Biochemist: Which surface of the target does this nanobody cover?

Structural biologist: It covers one face of a helix, a neighbouring strand and a loop on a DUF7768 domain-containing protein. All the structures and binding effects we discuss are computed, not measured.

Biochemist: The target sequence is: MQLYKTEANMIRVIVETPFKGATPEEQDANIEYARACAHDCIVNHQEAPFLSHLLYTQKGILDDAIQGERQLGIDAGLVWGTVAEATIVYTDRGVSQGMQYGILNAINANRPIFYRSLGHK

The starting nanobody is: QVQLQESGGGLVQAGGSLRLSCAASGTIDEIVIIGWYRQAPGKQREWVAGIFSEEFPIYADFVKGRFTISRDNAKNTVFLQMNSLKPEDTAVYYCNRVGVYERNEEEPWGKGTQVTVSS

Structure prediction before any mutation:
Amino acid sequence: MQLYKTEANMIRVIVETPFKGATPEEQDANIEYARACAHDCIVNHQEAPFLSHLLYTQKGILDDAIQGERQLGIDAGLVWGTVAEATIVYTDRGVSQGMQYGILNAINANRPIFYRSLGHK
Amino acid sequence: QVQLQESGGGLVQAGGSLRLSCAASGTIDEIVIIGWYRQAPGKQREWVAGIFSEEFPIYADFVKGRFTISRDNAKNTVFLQMNSLKPEDTAVYYCNRVGVYERNEEEPWGKGTQVTVSS
């Protein structure tokens, strides 16, 4: 039986970007920005990014309006944090309260924190 | 870049208060978290509190409302008001930037400021 060889030079990273916007349009812009940050991680930094706003908050996965499901999403993201090697904070659109809690979680887990910019808004 | 200096430590009785200062030489970036850490003899350095340029403080769980971090941009200074001090708060307290920017110049730790709480 031949074992499958997985090439994994990438490090696992938690990526902090804003999600909630004052308007639906601003929230959509935050999602588009999150996608650009994930692209930057993969293409330019050899990183395997995790962004909860690109997974758990998707329709049909978890609904933040349901009290128990918001906590489940938070708990699931923290589990990914336990295997992440760094937290990357993208700053082009500010550092929201949710991102600040993510930074605190990284501090409590002794996970290195790197600030990064795409150079646009 | 930004140089940070700690001051305000001292000897105080249990239940007392101290106010620590972290003075910056230069403009503190709005997106930079300035954090306080402490190190007691024989222990690893541990997080105490942090603050963004705006007003969002973050505290370690052991603080339990006893400490308040604040930032005065006009004075380029971050303060840590420590109330209801206990002997276990005895440590050298340090301030520093939290995280590493792309330029990869993490500031070294300063000398810190000693806080001693007698019972």
């Amino acid at each position: 039986m031949q074992l499958y060889k997985t090439e994994a030079n990438m490090i696992r990273v938690i990526v902090e970007t804003p999600f909630k916007g004052a308007t639906p349009e601003e929230q959509d812009a935050n999602i588009e920005y999150a996608r650009a940050c994930a692209h930057d991680c993969i293409v330019n930094h050899q990183e395997a990014p995790f962004l909860s706003h690109l997974l758990y908050t998707q329709k049909g996965i978890l609904d933040d309006a349901i009290q128990g499901e918001r906590q489940l999403g938070i708990d699931a993201g923290l589990v990914w944090g336990t295997v992440a090697e760094a937290t990357i904070v993208y700053t082009d659109r500010g550092v929201s309260q949710g991102m600040q809690y993510g930074i605190l979680n990284a501090i409590n887990a002794n996970r290195p924190i790197f600030y990064r910019s795409l150079g646009h808004k | 870049q930004v140089q940070l200096q700690e001051s305000g430590g001292g000897l105080v009785q249990a239940g007392g208060s101290l106010r620590l200062s972290c003075a910056a030489s230069g403009t503190i970036d709005e997106i930079v978290i300035i954090g306080w850490y402490r190190q007691a003899p024989g222990k690893q350095r541990e997080w105490v509190a942090g603050i963004f340029s705006e007003e969002f403080p973050i505290y370690a769980d052991f603080v339990k409302g006893r400490f308040t971090i604040s930032r005065d941009n006009a004075k380029n200074t971050v303060f840590l008001q420590m109330n209801s001090l206990k002997p276990e708060d005895t440590a050298v307290y340090y301030c520093n930037r939290v995280g590493v920017y792309e330029r990869n110049e993490e500031e070294p730790w300063g000398k810190g400021t000693q806080v001693t709480v007698s019972s």

Where do they meet?

Structural biologist: Numbering runs sequentially along each chain, without an antibody scheme. On the target helix, binder Ile33 meets Ile103, framework Trp47 meets Leu104 and Ile107, and binder Phe52, Phe56 and Ile58 surround Gln100. CDR1 reaches the target loop, while CDR3 hydrogen-bonds to the strand at Ile113 and Tyr115. Each candidate is built on and compared with the reference, the best design so far.

Biochemist: Take S53N with V98L. Ser53 in CDR2 has no lasting contact, while Val98 in CDR3 touches target Ile107 and makes a backbone hydrogen bond to Tyr115.

Structural biologist: The pair is predicted to be damaging. No reliable binding geometry emerges, so contacts cannot explain the loss.

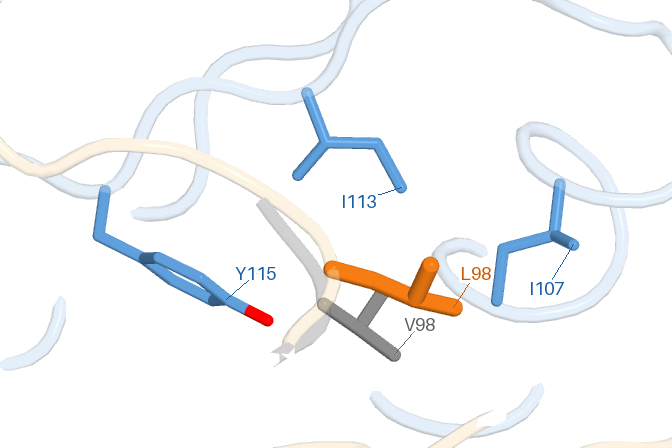
V98L is shown with the old side chain gray, the new one orange, and target Ile107, Ile113 and Tyr115 blue. Only one of the repeated predictions is pictured each time, with dashes for its possible hydrogen bonds; a bond that most other predictions lack is treated as absent in the text.

Biochemist: What about V100F? Val100 in CDR3 pairs its backbone with target Ile113 and Tyr115 and rests against Phe114.

Structural biologist: It is predicted to be tolerated, without gain, so the reference stays. Phenylalanine keeps the same contacts, suggesting that backbone pairing matters more here than side-chain size.

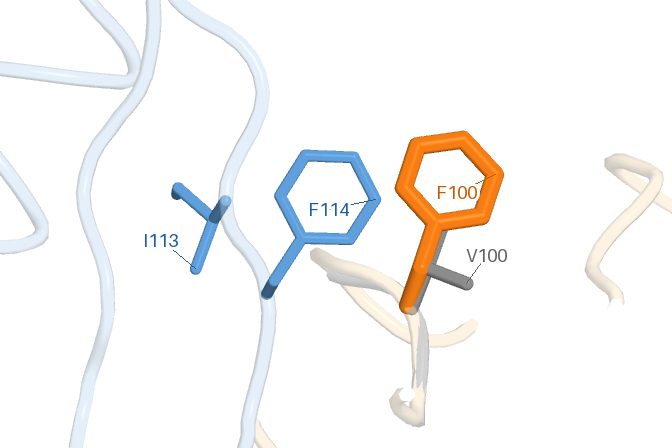
V100F is shown with target Ile113 and Phe114.

Biochemist: And F56D, V100P and Y101P? Phe56 in CDR2 touches target Gln100, Val100 pairs with the strand, and binder Tyr101 lies against target Tyr115.

Structural biologist: They are expected to reduce affinity sharply, and the binder cannot be placed with confidence. Proline has no amide hydrogen, so V100P may disrupt the pairing, though its effect is not isolated.

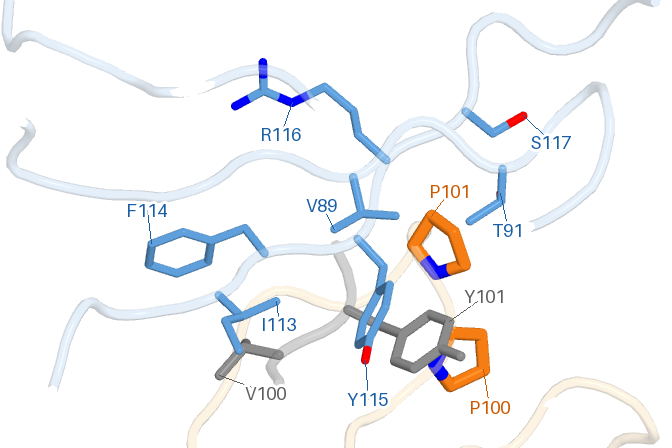
V100P and Y101P are overlaid on the reference pose near target Ile113, Phe114 and Tyr115.

Biochemist: How do I31T, F52Y and E102I fare? Ile31 touches target Thr91 and Val95, Phe52 touches target Val95 and Gln100, and Glu102 has no steady partner.

Structural biologist: They are predicted to be very harmful, leaving the pose uncertain. Adding hydroxyls to two nonpolar contacts could be costly.

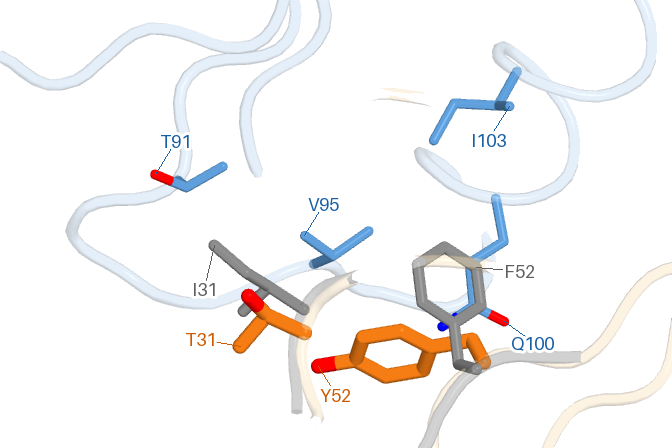
F52Y and I31T are overlaid on the reference pose near target Thr91, Val95, Gln100 and Ile103.

Biochemist: Consider I58L, V98L and Y101P. The old side chains meet target Gln100 and Leu104, Ile107, and Tyr115, respectively.

Structural biologist: This candidate is predicted to be damaging. Without a dependable pose, the cause stays open.

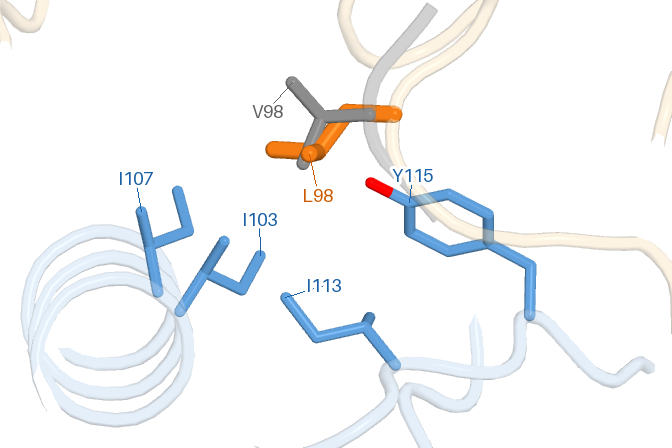
V98L is shown with target Ile103, Ile107, Ile113 and Tyr115.

Biochemist: What about I31Q with G99V? Ile31 sits on the target loop, and Gly99 in CDR3 grazes target Ile113 and Tyr115.

Structural biologist: The pair is expected to reduce affinity greatly, and no convincing complex results. Glutamine may suit the loop poorly, or valine may restrict a backbone that needs glycine's freedom.

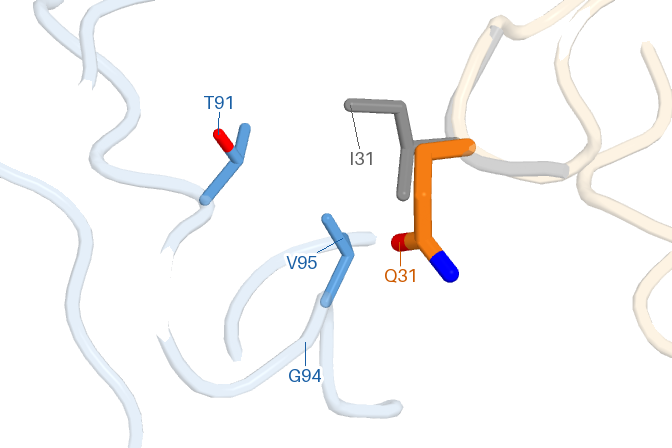
I31Q is overlaid on the reference pose near target Thr91, Gly94 and Val95.

Biochemist: And I33A, F56S and Y101P? These replace side chains touching target Ile103, Gln100 and Tyr115, respectively.

Structural biologist: The combination is predicted to be advantageous and becomes the reference. All three new residues only brush the target, but binder Val32 now reaches target Tyr115, and Phe52 reaches target Ile103. Smaller side chains may let their neighbours settle closer. Y101P also appears in two losing candidates, so it cannot be judged alone.

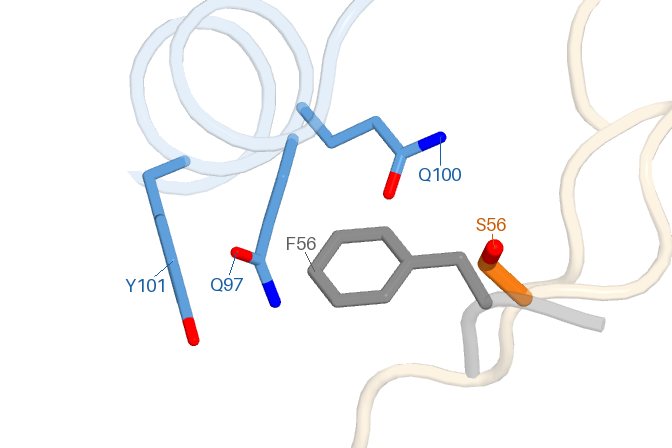
F56S is shown with the target's Gln97, Gln100 and Tyr101.

Biochemist: How about S56T with V98L? Ser56 skims target Gln100, and Val98 still contacts target Ile107 and Tyr115.

Structural biologist: They are expected to enhance affinity, and both carry forward. Thr56 still only skims Gln100, while Leu98 keeps the backbone bond and spans target Ile103 and Ile107. Binder Val100 loses its strand contacts, but Gly99 pairs with target Ile113, Pro101 meets target Pro112, and Val32 meets target Thr91. Leucine's reach may help, although the earlier losses involving V98L suggest that context matters.

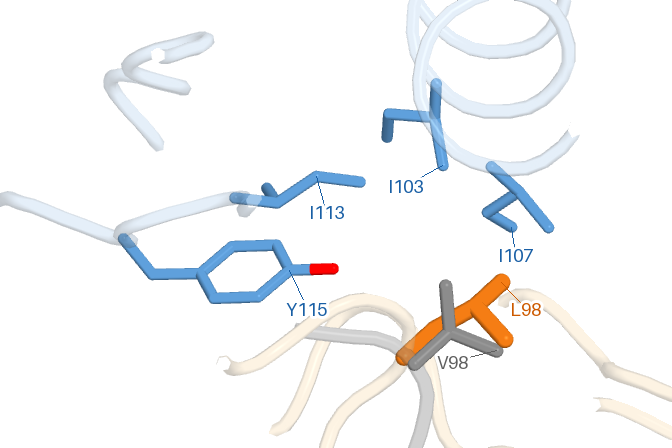
V98L is shown among target Ile103, Ile107, Ile113 and Tyr115.

Biochemist: What does L98W do, given that Leu98 lies against those two helix isoleucines?

Structural biologist: It is predicted to be severely damaging, with no trustworthy pose. The indole ring may be too bulky for this arrangement.

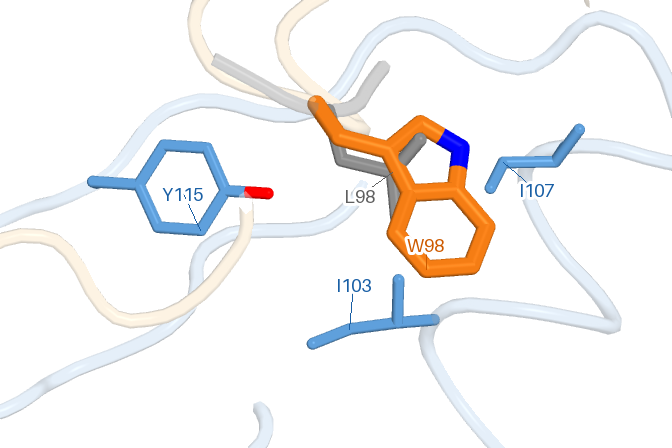
L98W is overlaid on the reference pose near target Ile103, Ile107 and Tyr115.

Biochemist: And A33S? Ala33 in CDR1 hardly reaches target Tyr115.

Structural biologist: It is predicted to be very harmful, and the binder's placement becomes uncertain. That slight contact doesn't explain it; perhaps the hydroxyl lacks a partner in nonpolar surroundings.

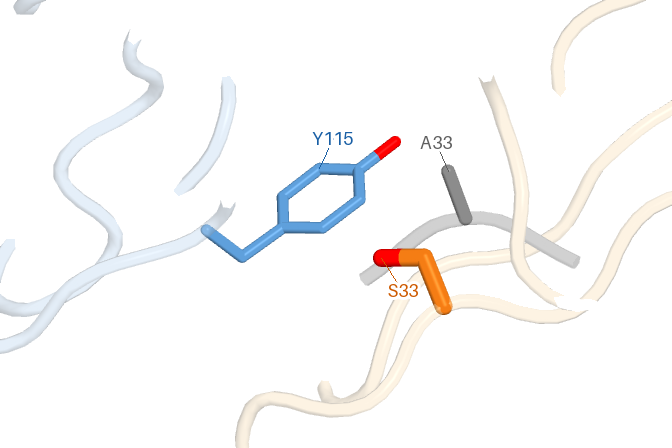
A33S is shown with target Tyr115.

Biochemist: Take E54R, L98F and P101R. Glu54 in CDR2 hydrogen-bonds to target Gln100, Leu98 meets the helix isoleucines, and Pro101 touches target Pro112 and Phe114.

Structural biologist: They are expected to reduce affinity substantially. In a shifted pose, Phe98 keeps leucine's contacts, but Arg54 has no stable partner, Arg101 only grazes the strand, and Val32 leaves the target loop. Those losses may contribute, but no single substitution can be blamed.

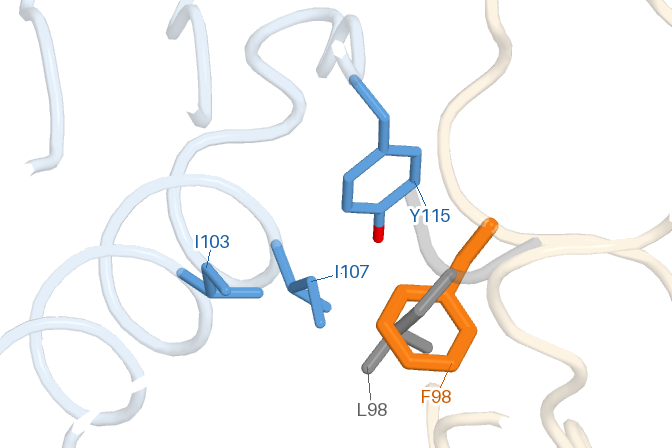
L98F is shown with target Ile103, Ile107 and Tyr115.

Biochemist: What about E54D, shortening the side chain that bonds to target Gln100?

Structural biologist: It is predicted to be helpful and gives the new reference. Asp54 keeps the bond while the binder repositions. Val100 regains backbone pairing with target Ile113 and Tyr115 and contact with Phe114, whereas Leu98 leaves the helix and Val32 leaves target Thr91. The restored pairing plausibly outweighs the lost packing.

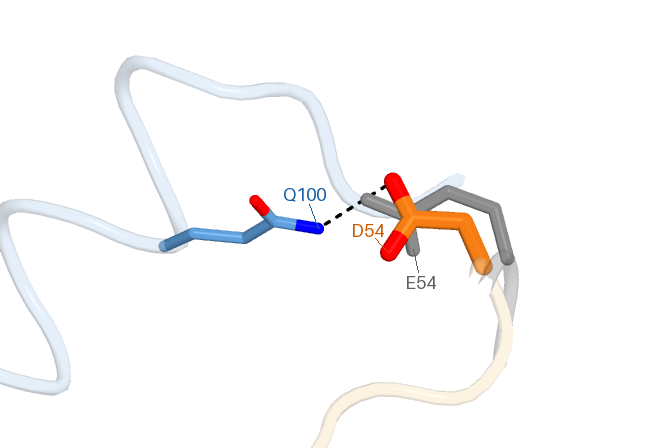
E54D is shown with target Gln100.

Biochemist: And D54Q, at that same hydrogen bond?

Structural biologist: It is expected to reduce affinity. Gln54 bonds to both target Gln100 and the Val95 backbone, and Leu98 and Val32 recover their packing, but Val100 loses its strand contacts. The trade reverses, suggesting that a short side chain here favors strand pairing.

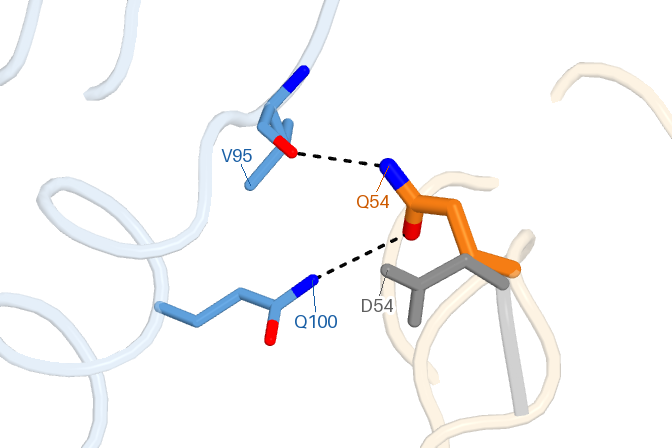
D54Q is shown with target Val95 and Gln100.

Biochemist: How does I58L fare alone? Ile58 in CDR2 rests on target Leu104.

Structural biologist: It is predicted to be harmful. Leucine touches the same residue, so the contacts offer no explanation, though isoleucine's branching may fit better.

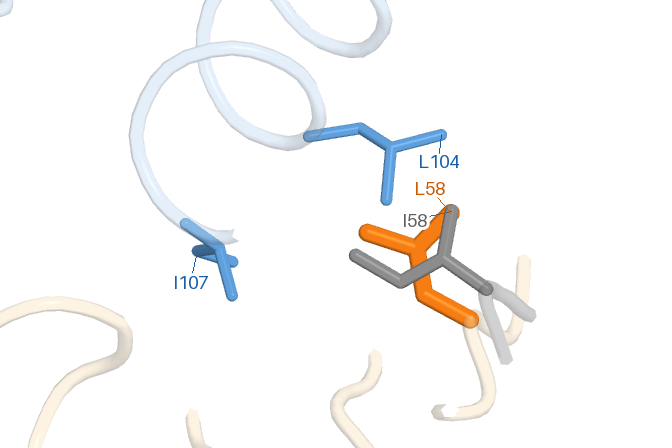
I58L is shown with target Leu104 and Ile107.

Biochemist: What about V32P? Val32 in CDR1 bridges target Val95 and Tyr115.

Structural biologist: It is predicted to be harmless but no better, so the reference stands. The pose moves, with Pro32 touching target Thr91 and Tyr115. Val100 loses its strand contacts, while Gly99 pairs with target Ile113, Leu98 meets target Ile107 and Pro101 meets target Pro112. These changes may roughly cancel.

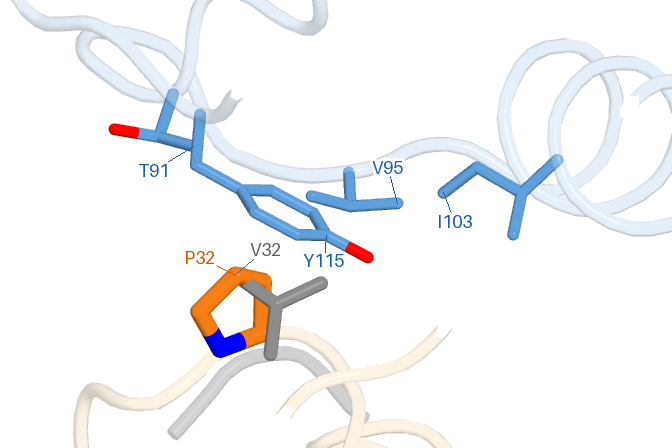
V32P is shown with target Thr91, Val95, Ile103 and Tyr115.

Biochemist: Consider F52L with G99V. Phe52 lies against target Gln100 and Ile103, and Gly99 lightly touches the strand.

Structural biologist: The pair is predicted to be highly damaging, with no credible pose. Both candidates containing G99V fare badly, which casts suspicion on valine, but losing the aromatic ring could also matter.

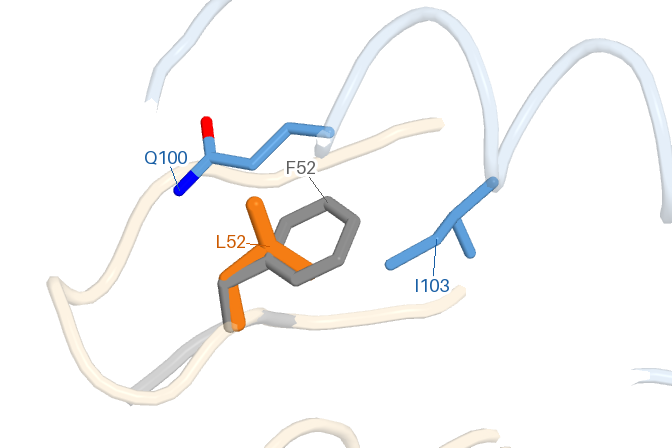
F52L is overlaid on the reference pose near target Gln100 and Ile103.

Biochemist: And T56R? Thr56 now sits against target Gln100.

Structural biologist: It is expected to reduce affinity, even though arginine hydrogen-bonds to Gln100 and touches target Gln97. The contacts don't account for that; immobilizing a long, flexible side chain may cost more than it returns.

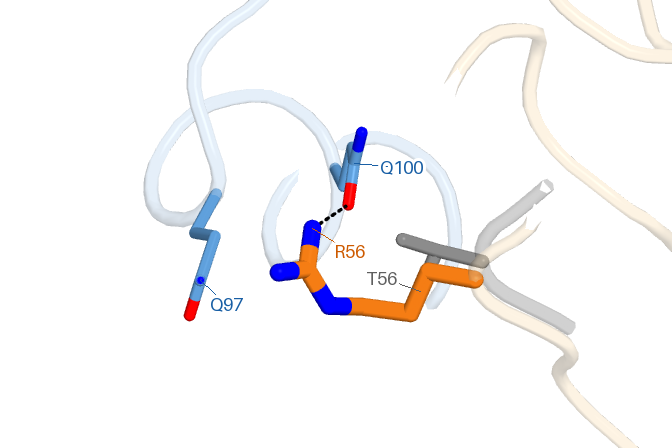
T56R is shown with target Gln97 and Gln100.

Biochemist: What does G99R do, where glycine just brushes target Ile113 and Tyr115?

Structural biologist: It is predicted to be harmful. Arg99 finds no steady partner and the binder shifts, gaining packing on target Thr91, Ile107 and Asn110 but losing Val100's strand contacts. A side chain here may interfere with backbone pairing.

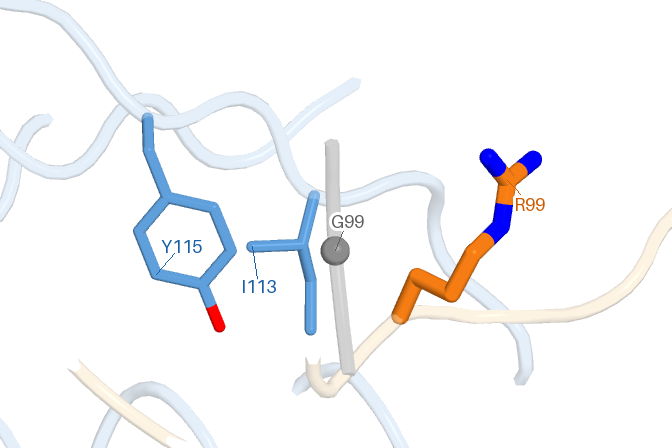
G99R is shown with target Ile113 and Tyr115.

Biochemist: How about L98W, E102Q and R103E in CDR3? Leu98 has only its backbone bond to target Tyr115, Glu102 grazes that residue, and Arg103 has no consistent contact.

Structural biologist: Together they are predicted to be damaging. Trp98 keeps the bond and reaches target Ile103 and Ile107, so tryptophan can be accommodated here. Gln102 brushes target Phe114. Glu103 touches Phe114 too and forms a salt bridge with target Arg116, but lies near target Glu47. That repulsion or tryptophan's bulk may offset the gains.

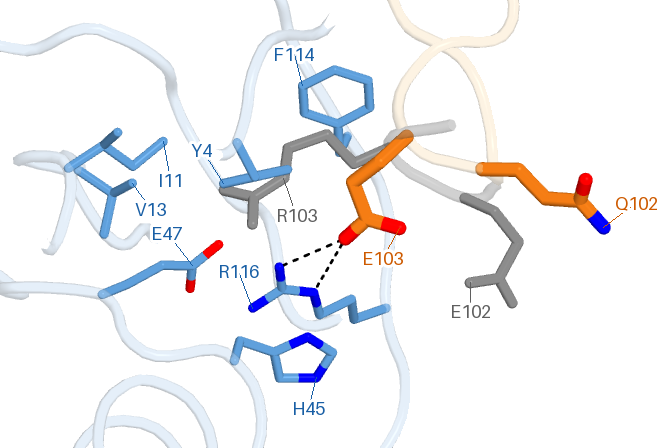
R103E and E102Q are shown with target residues including Glu47, Phe114 and Arg116.

Biochemist: Which design is best overall?

Structural biologist: The one carrying I33A, E54D, F56T, V98L and Y101P. Together these are expected to enhance affinity greatly over the start, and the interface is modelled with confidence.

Its sequence is: QVQLQESGGGLVQAGGSLRLSCAASGTIDEIVAIGWYRQAPGKQREWVAGIFSDETPIYADFVKGRFTISRDNAKNTVFLQMNSLKPEDTAVYYCNRLGVPERNEEEPWGKGTQVTVSS

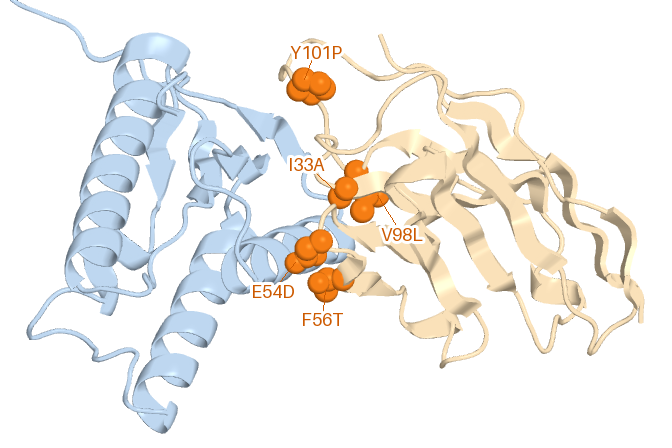
The final complex is shown with the target pale blue, the binder pale orange and the changed side chains as orange spheres.

Biochemist: So what does this target want from a binder?

Structural biologist: The predictions favor backbone hydrogen bonds to its strand alongside nonpolar packing on its helix. Binder Val100 pairs with target Ile113 and Tyr115, and Leu98 adds a backbone bond to Tyr115. On the helix, aromatic Trp47 and Phe52 and branched Ile58 cover target Ile103, Leu104 and Ile107, although Trp47 is never varied. Target Gln100 is best served by compact polar partners, Asp54 and Thr56. Small nonpolar residues suit CDR1, with valine or proline at 32 and alanine at 33.

In the binder, the predictions favor keeping glycine at 99 and avoiding serine at 33, longer side chains at 54, arginine at 56, leucine at 58, aromatics at 98 and probably proline at 100. Extra side-chain contacts are a poor guide on this surface, especially when they come at the expense of strand pairing.